Mutating a nanobody against ribonuclease VapC

The target is ribonuclease VapC from Opitutaceae: MLFDSEFIIRLAGQGGKPWQRRALAFIDANLDAPLYTSRICWTEFAEGCDSPAEVAAALDMFTVLEIDERVAWHASRIGRLLKGRGLHIGDNDIWIAATALAHALPLVSNNAKHFTRVPGLELRAY

The starting nanobody, numbered sequentially rather than by an antibody scheme, is: DVQLQASGGGSVQAGGSLRLSCVASQNIENMKGMGWYRQVPGSQRERVALIIKFISDEAGSVEGRFTISRDNAKNSIYLQMNNLKPEDSAVYYCRAYLNSEYWGQGTQVTVSS

A model of the two together, with the target as the first chain:
């Protein structure tokens, strides 16, 4: 499963205790699966951190997936489709969705409004 | 492959305290998650507390009264239970996840009025 930036921020406690509790419960219910995030989500989380070591500690349980040619191809297809439909989901959200598609992973996010616009993306709320 | 030994249960009057211990046969730093669950006969196991890496939480029903903690040097997790109520009476199980789910044998907690 691939986790978005908001999930990670909430897991770290920055969205308050009720949200941290929900994020923890979701992780505990899914310990049988590998836990992924994108380099884009790493970057968004890092905006609130003072060092790379702080980011590494907070994301220790996640494997960070990089942007490669396969991810870039998926991002190009999403961008083309959305422009053709006059829709917008933000550049970072395109890259997050593309990472999930390139690796055939469900995306864990509560941003259904944007991510349901991406065809073939399996979305899981928490 | 992972053996969990829960202890520290017993009988106590309402308002009292108990501390449960769970000792693992392997290094708990390698566990993906650990926690405490409880079960009353005829009911499903209820999560009481969990710890995943350095993040811990207690269920809303025991919030402010129970605290989970970890001692890596002793390969142990603990459940400090304060202000105990009769509804806390149950068998308490520790759980660990490494490559699969592992459970301890459980320890009985009985809280009398």
């Amino acid at each position: 499963m691939l986790f978005d930036s908001e999930f990670i921020i909430r897991l770290a406690g920055q969205g308050g205790k009720p949200w941290q509790r929900r994020a923890l419960a979701f992780i505990d219910a899914n310990l049988d699966a590998p836990l992924y995030t994108s380099r884009i989500c790493w970057t968004e989380f890092a905006e609130g951190c003072d060092s790379p070591a702080e980011v590494a500690a907070a994301l220790d349980m996640f494997t960070v997936l990089e942007i490669d040619e396969r991810v870039a191809w998926h991002a190009s297809r999403i961008g083309r489709l959305l422009k053709g439909r006059g829709l917008h989901i933000g550049d970072n959200d395109i890259w997050i969705a593309a990472t999930a598609l390139a690796h055939a992973l469900p995306l864990v996010s509560n941003n259904a409004k944007h991510f349901t616009r991406v065809p073939g993306l399996e979305l899981r709320a928490y | 492959d992972v053996q969990l030994q829960a202890s520290g249960g017993g009988s106590v009057q309402a308002g009292g305290s108990l501390r449960l211990s769970c000792v693992a046969s392997q290094n708990i730093e390698n566990m993906k998650g650990m926690g405490w669950y409880r079960q009353v006969p005829g009911s499903q196991r209820e999560r009481v507390a969990l710890i995943i890496k350095f993040i811990s939480d207690e269920a809303g029903s025991v919030e402010g009264r129970f605290t989970i903690s970890r001692d890596n040097a002793k390969n142990s997790i603990y459940l400090q239970m304060n202000n105990l109520k009769p509804e806390d009476s149950a068998v308490y199980y520790c759980r660990a996840y490494l490559n699969s789910e592992y459970w301890g044998q459980g320890t009985q907690v009985t809280v009398s009025s």

All structures here are modeled, and the changes in binding estimated from them have not been tested by experiment.

The first trial applies L50F/R95G to the starting nanobody, and predicted binding is far weaker. Originally, L50 in CDR2 rests against the target's L24 and D28, while R95 in CDR3 forms a salt bridge with that same aspartate. The variant cannot be placed reliably on the target. The bulkier ring, the lost charge or both could be responsible, and the starting design remains the incumbent.

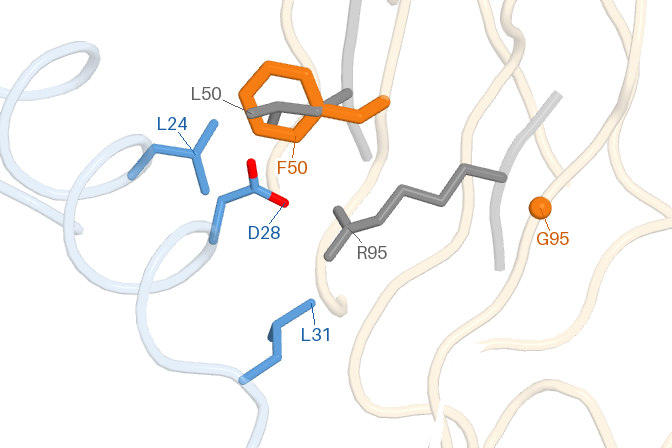
L50F/R95G is shown with the old side chains in gray, the new in orange, and target residues L24, D28 and L31 in blue. Each close-up shows one of several predicted models, with close polar atoms joined by dashes; the text goes by what most predictions agree on, which may be fewer bonds.

With E58Y in CDR2, predicted binding is essentially unchanged. Glutamate and tyrosine alike only graze the target's R21. The binder's Y97 gains a hydrogen bond to the backbone of target D32, without evident benefit, and the mutation is not kept.

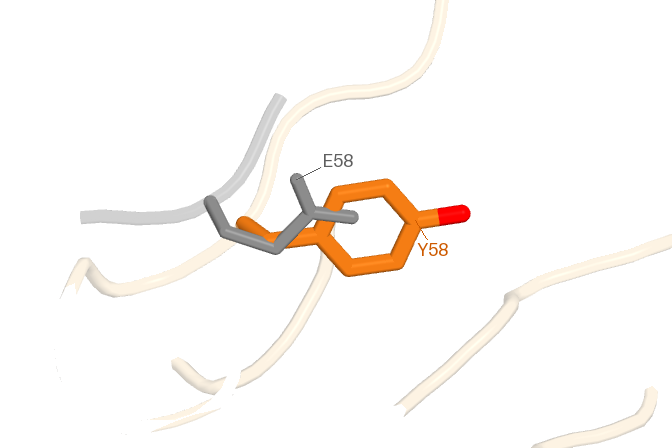
E58Y is shown with no target residue near enough to be drawn.

The pair G33A/D57R is predicted to bind better. In CDR1, alanine's methyl group turns a marginal contact with the target's L31 into packing. In CDR2, D57 had formed a salt bridge with target R21, whereas the longer arginine lies along target K17, R21 and L24 and hydrogen bonds to Q20. The binder's E58 also gains a backbone hydrogen bond to R21, while its Y97 stops packing against target D32. The new contacts plausibly outweigh the cost of a positive charge near K17, although neither mutation can be credited alone. Both are carried forward.

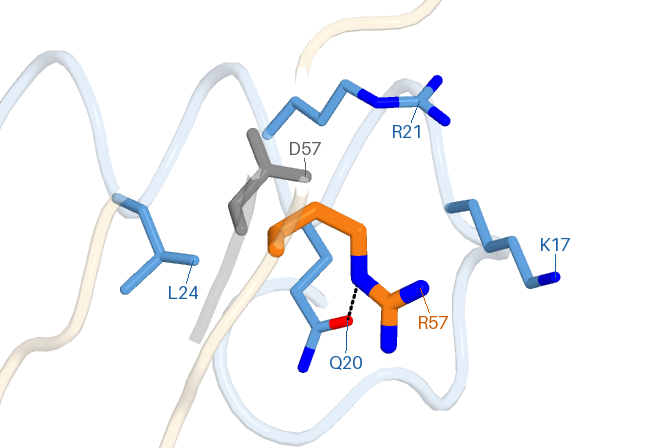
D57R is shown among target residues K17, Q20, R21 and L24.

E58H makes the nanobody much less likely to bind, by the model. The incumbent's E58 bonds to target R21 through its backbone, which histidine could in principle also do, yet no dependable complex emerges. Lost negative charge may matter now that arginine is next door, but tyrosine was tolerated earlier, and the contacts do not settle the cause.

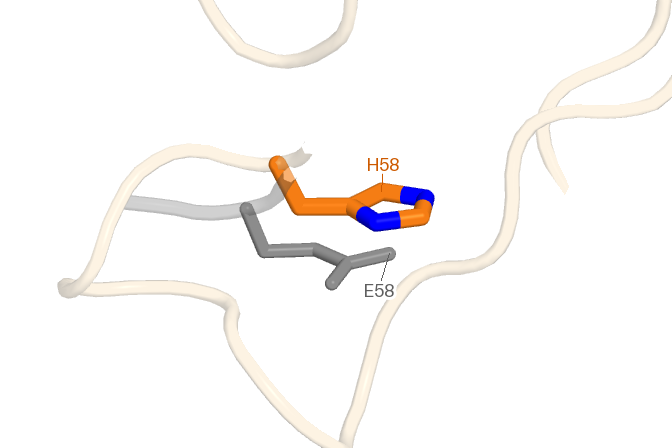
E58H appears alone, as no target residue lies within drawing range.

Next, L50F/I52L in CDR2 ranks far worse than the incumbent. The original residues share the target's L24 and D28, and I52 also reaches its I27 and M61. Both replacements are hydrophobic, yet the model finds no convincing arrangement, which suggests that this patch is sensitive to shape.

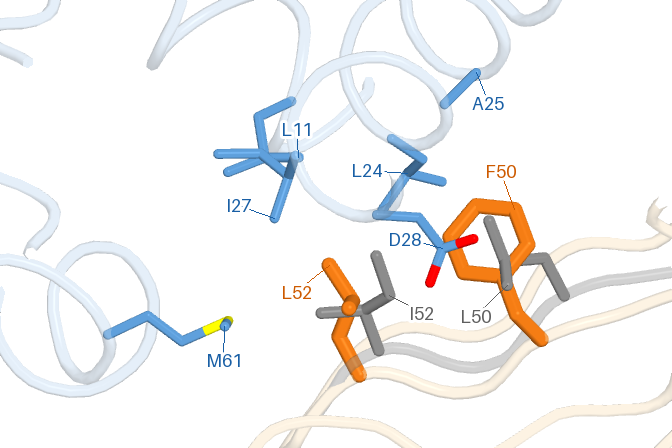
L50F/I52L is shown with target residues L11, L24, A25, I27, D28 and M61.

Predicted binding is sharply reduced by L50R. Arginine might seem a natural partner for the target's D28, but the binder's R47 and R95 already pair with it. The variant's placement is uncertain; a third positive charge may crowd the site while sacrificing leucine's nonpolar fit against target L24.

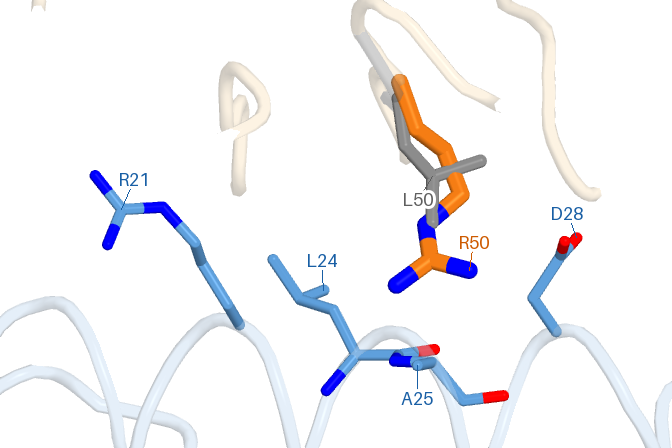
L50R is laid onto the earlier design's pose beside target R21, L24, A25 and D28.

Y97W, in CDR3, is predicted to bind far worse. The tyrosine lies against L31 in a target loop, and with tryptophan no trustworthy binding mode is found. The larger ring may not fit the same space.

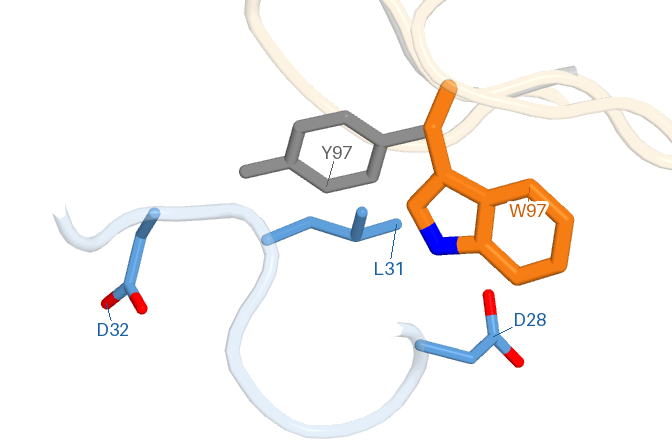
Y97W is superimposed on the earlier design's pose near target D28, L31 and D32.

For L50T/R57W, predicted binding is much weaker. The short, polar threonine loses target L24 and scarcely reaches D28. Tryptophan covers target R21, L24 and A25 but gives up arginine's hydrogen bond to Q20 and its contact with K17. Either loss could matter, and added packing between the binder's framework residue R47 and target D28 apparently does not compensate.

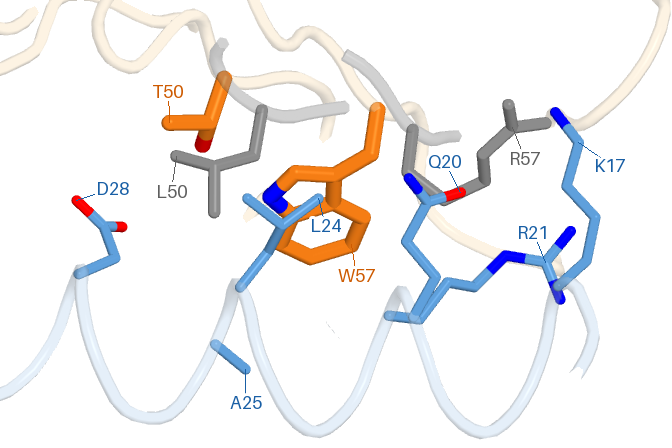
L50T/R57W is shown against target K17, Q20, R21, L24, A25 and D28.

The CDR2 combination R57T/A59L ranks worse. Threonine still meets target R21 and L24, leucine adds packing against R21, and the binder's K32 gains contacts with target L31 and the backbone of target A33. However, the hydrogen bond to target Q20 disappears, as does a salt bridge from framework residue E63 to target K17. These polar links may be worth more than the added contacts, and the incumbent stands.

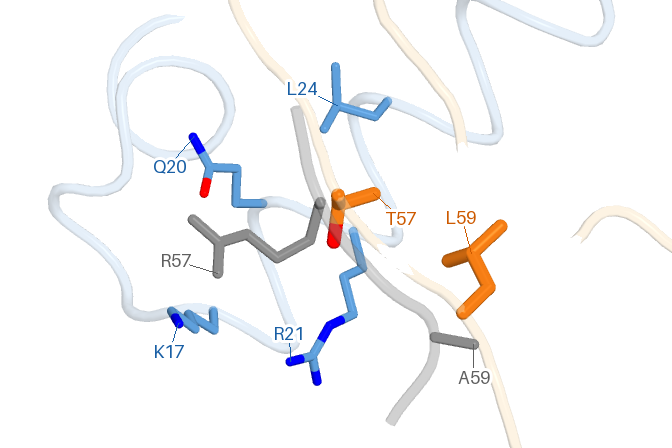
R57T/A59L is shown beside target K17, Q20, R21 and L24.

With I55F in CDR2, predicted binding is improved. Isoleucine had contacted the target's L11, Q20 and L24; phenylalanine keeps L11 and reaches the target's A12, A57 and A58 instead. These small helical residues plausibly leave a nonpolar surface with room for a ring. The binder's neighboring F54 also settles against target A57 and D60, while its A33 loosens from target L31. The mutation joins the incumbent.

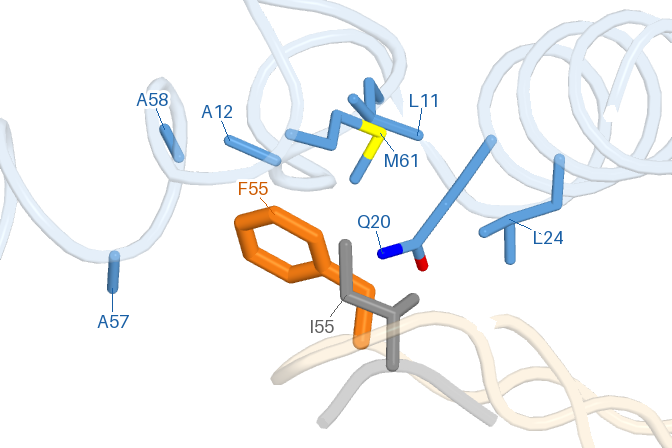
I55F is shown with target L11, A12, Q20, L24, A57, A58 and M61.

L50R is tried on this new incumbent and is again predicted to bind far worse. Replacing the leucine that sits against target L24 and D28 once more leaves no reliable complex, so F55 does not appear to relax the demands on position 50.

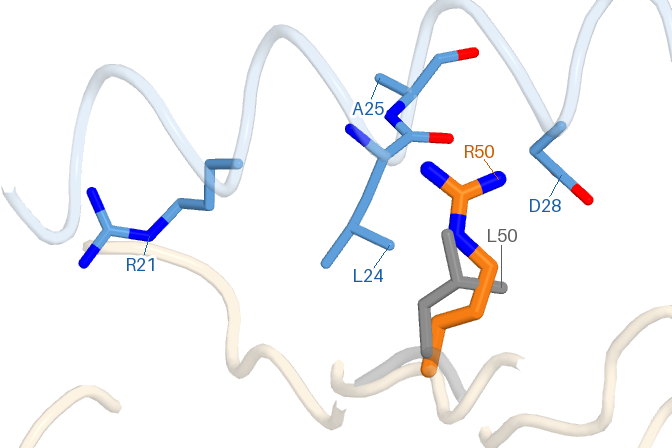
L50R is overlaid on the pose of the F55 design, with target R21, L24, A25 and D28.

By the model, A33P/S56F is far less likely to bind. The binder's A33 only brushes target D28 and L31, and its S56 is similarly marginal at Q20 and L24. The variant has no clear placement. Proline could distort CDR1, or phenylalanine could crowd CDR2, and this trial cannot separate the two.

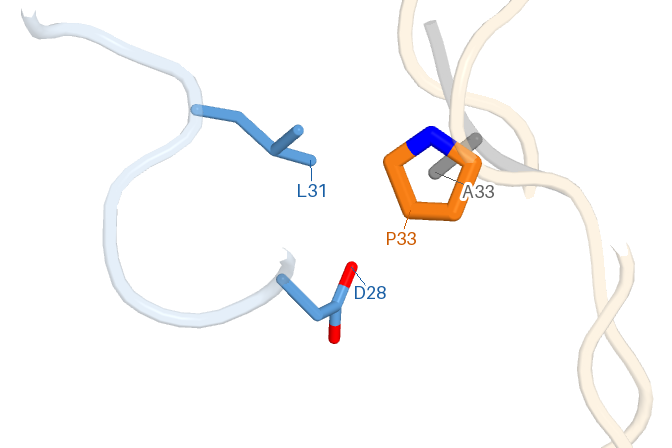
A33P is laid onto the earlier design's pose near target D28 and L31.

S56T alone ranks far worse. Although serine has little contact with target Q20 and L24, one added methyl group leaves the model unable to place the nanobody with confidence. The contacts do not explain this, though branching close to the backbone might disturb the loop.

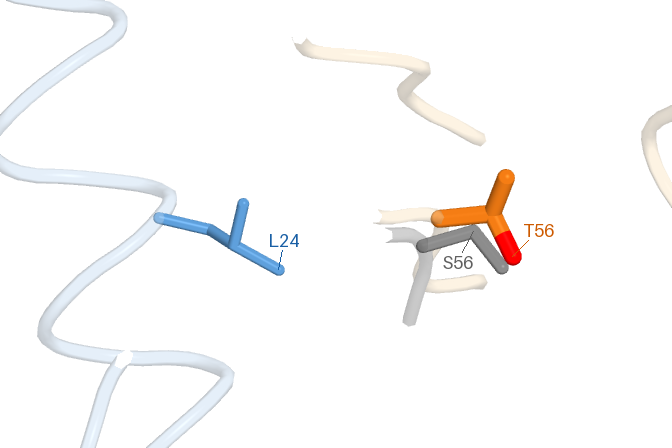
S56T is shown next to target L24.

F55R greatly weakens predicted binding. The ring had occupied the surface formed by target L11, A12, A57 and A58, whose side chains offer no partner for a charge. No credible complex results, consistent with a need for a hydrophobic residue here.

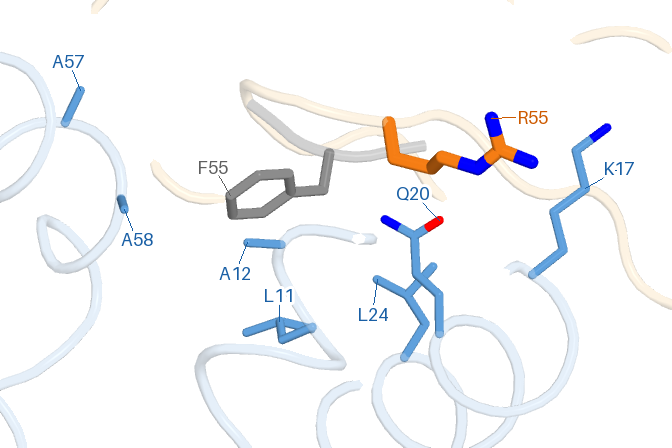
F55R is shown among target L11, A12, K17, Q20, L24, A57 and A58.

In CDR1, K32G is predicted to bind much worse. Lysine had hydrogen bonded to the backbone of target L31, and the variant has no well-defined position on the target. Removing the side chain may cost that anchor and also make the loop more flexible.

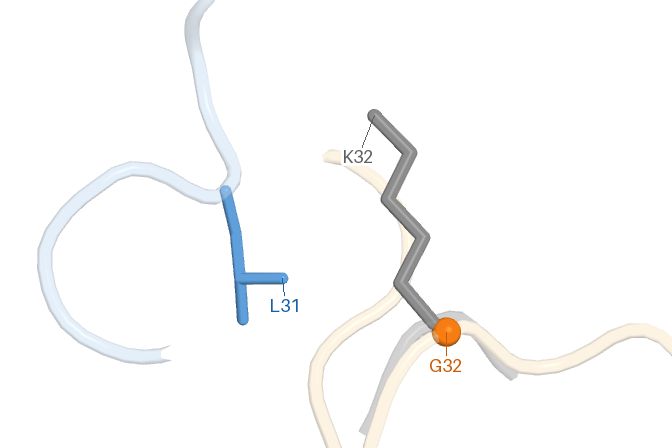
K32G is superimposed on the earlier design's pose beside target L31.

Predicted binding is stronger with F54I in CDR2. Phenylalanine had touched both A57 and D60 of the target, whereas isoleucine keeps only A57. The contacts alone do not account for the gain, although a smaller side chain may sit more easily beside the binder's F55. The mutation is retained.

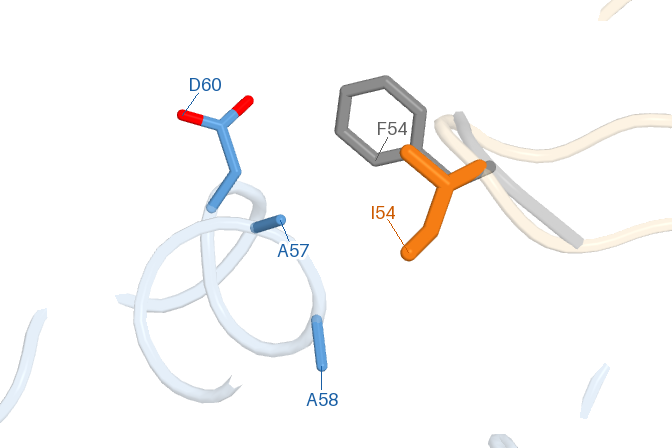
F54I is shown with target A57, A58 and D60.

L50I/I54F ranks far worse than this incumbent. Isoleucine at 50 still meets target L24 and D28, and the restored phenylalanine still meets target A57. The binder's A33 and Y97 gain contacts with target L31 and D32, respectively, but its E58 loses the backbone hydrogen bond to target R21. Since the drop is larger than the earlier gain from F54I, the altered branching at position 50 probably contributes.

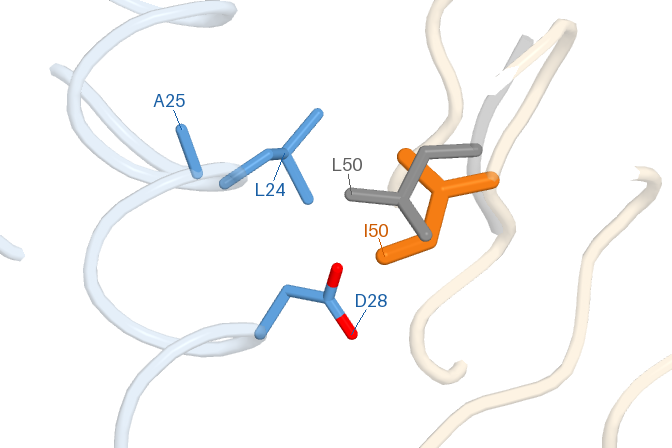
L50I is shown against target L24, A25 and D28.

The best design overall carries G33A/F54I/I55F/D57R. It is predicted to bind far better than the starting nanobody, and its interface is modeled with confidence.

Its sequence is: DVQLQASGGGSVQAGGSLRLSCVASQNIENMKAMGWYRQVPGSQRERVALIIKIFSREAGSVEGRFTISRDNAKNSIYLQMNNLKPEDSAVYYCRAYLNSEYWGQGTQVTVSS

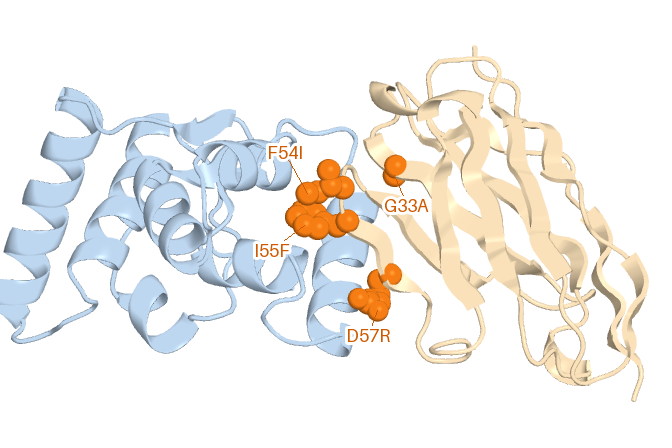
The whole final complex shows the target in pale blue and the binder in pale orange, with side chains that differ from the start as orange spheres.

Against this target, the predictions favor a closely fitted hydrophobic center built from CDR2. Leucine at 50 and isoleucine at 52 cover the target helix around L24 and D28. An aromatic ring at 55 lies against target L11, A12, A58 and M61 in the final model, and isoleucine is preferred to phenylalanine at 54, beside target A57.

Around that center, they favor long polar side chains. The binder's R47 and R95 pair with target D28, its K53 with D60, and its E63 with K17 and R21. Arginine at 57, introduced together with alanine at 33, hydrogen bonds to target Q20, and the backbone of the binder's E58 engages R21. The binder's K32 and Y97 hold the target loop at L31.

The predictions argue against a positive charge at binder positions 50 or 55, glycine at 32, histidine at 58, and enlarging S56 or Y97. Every variant that replaces L50, alone or in a pair, ranks far worse. Neither a conservative mutation nor a lightly contacting position should be assumed safe on this surface.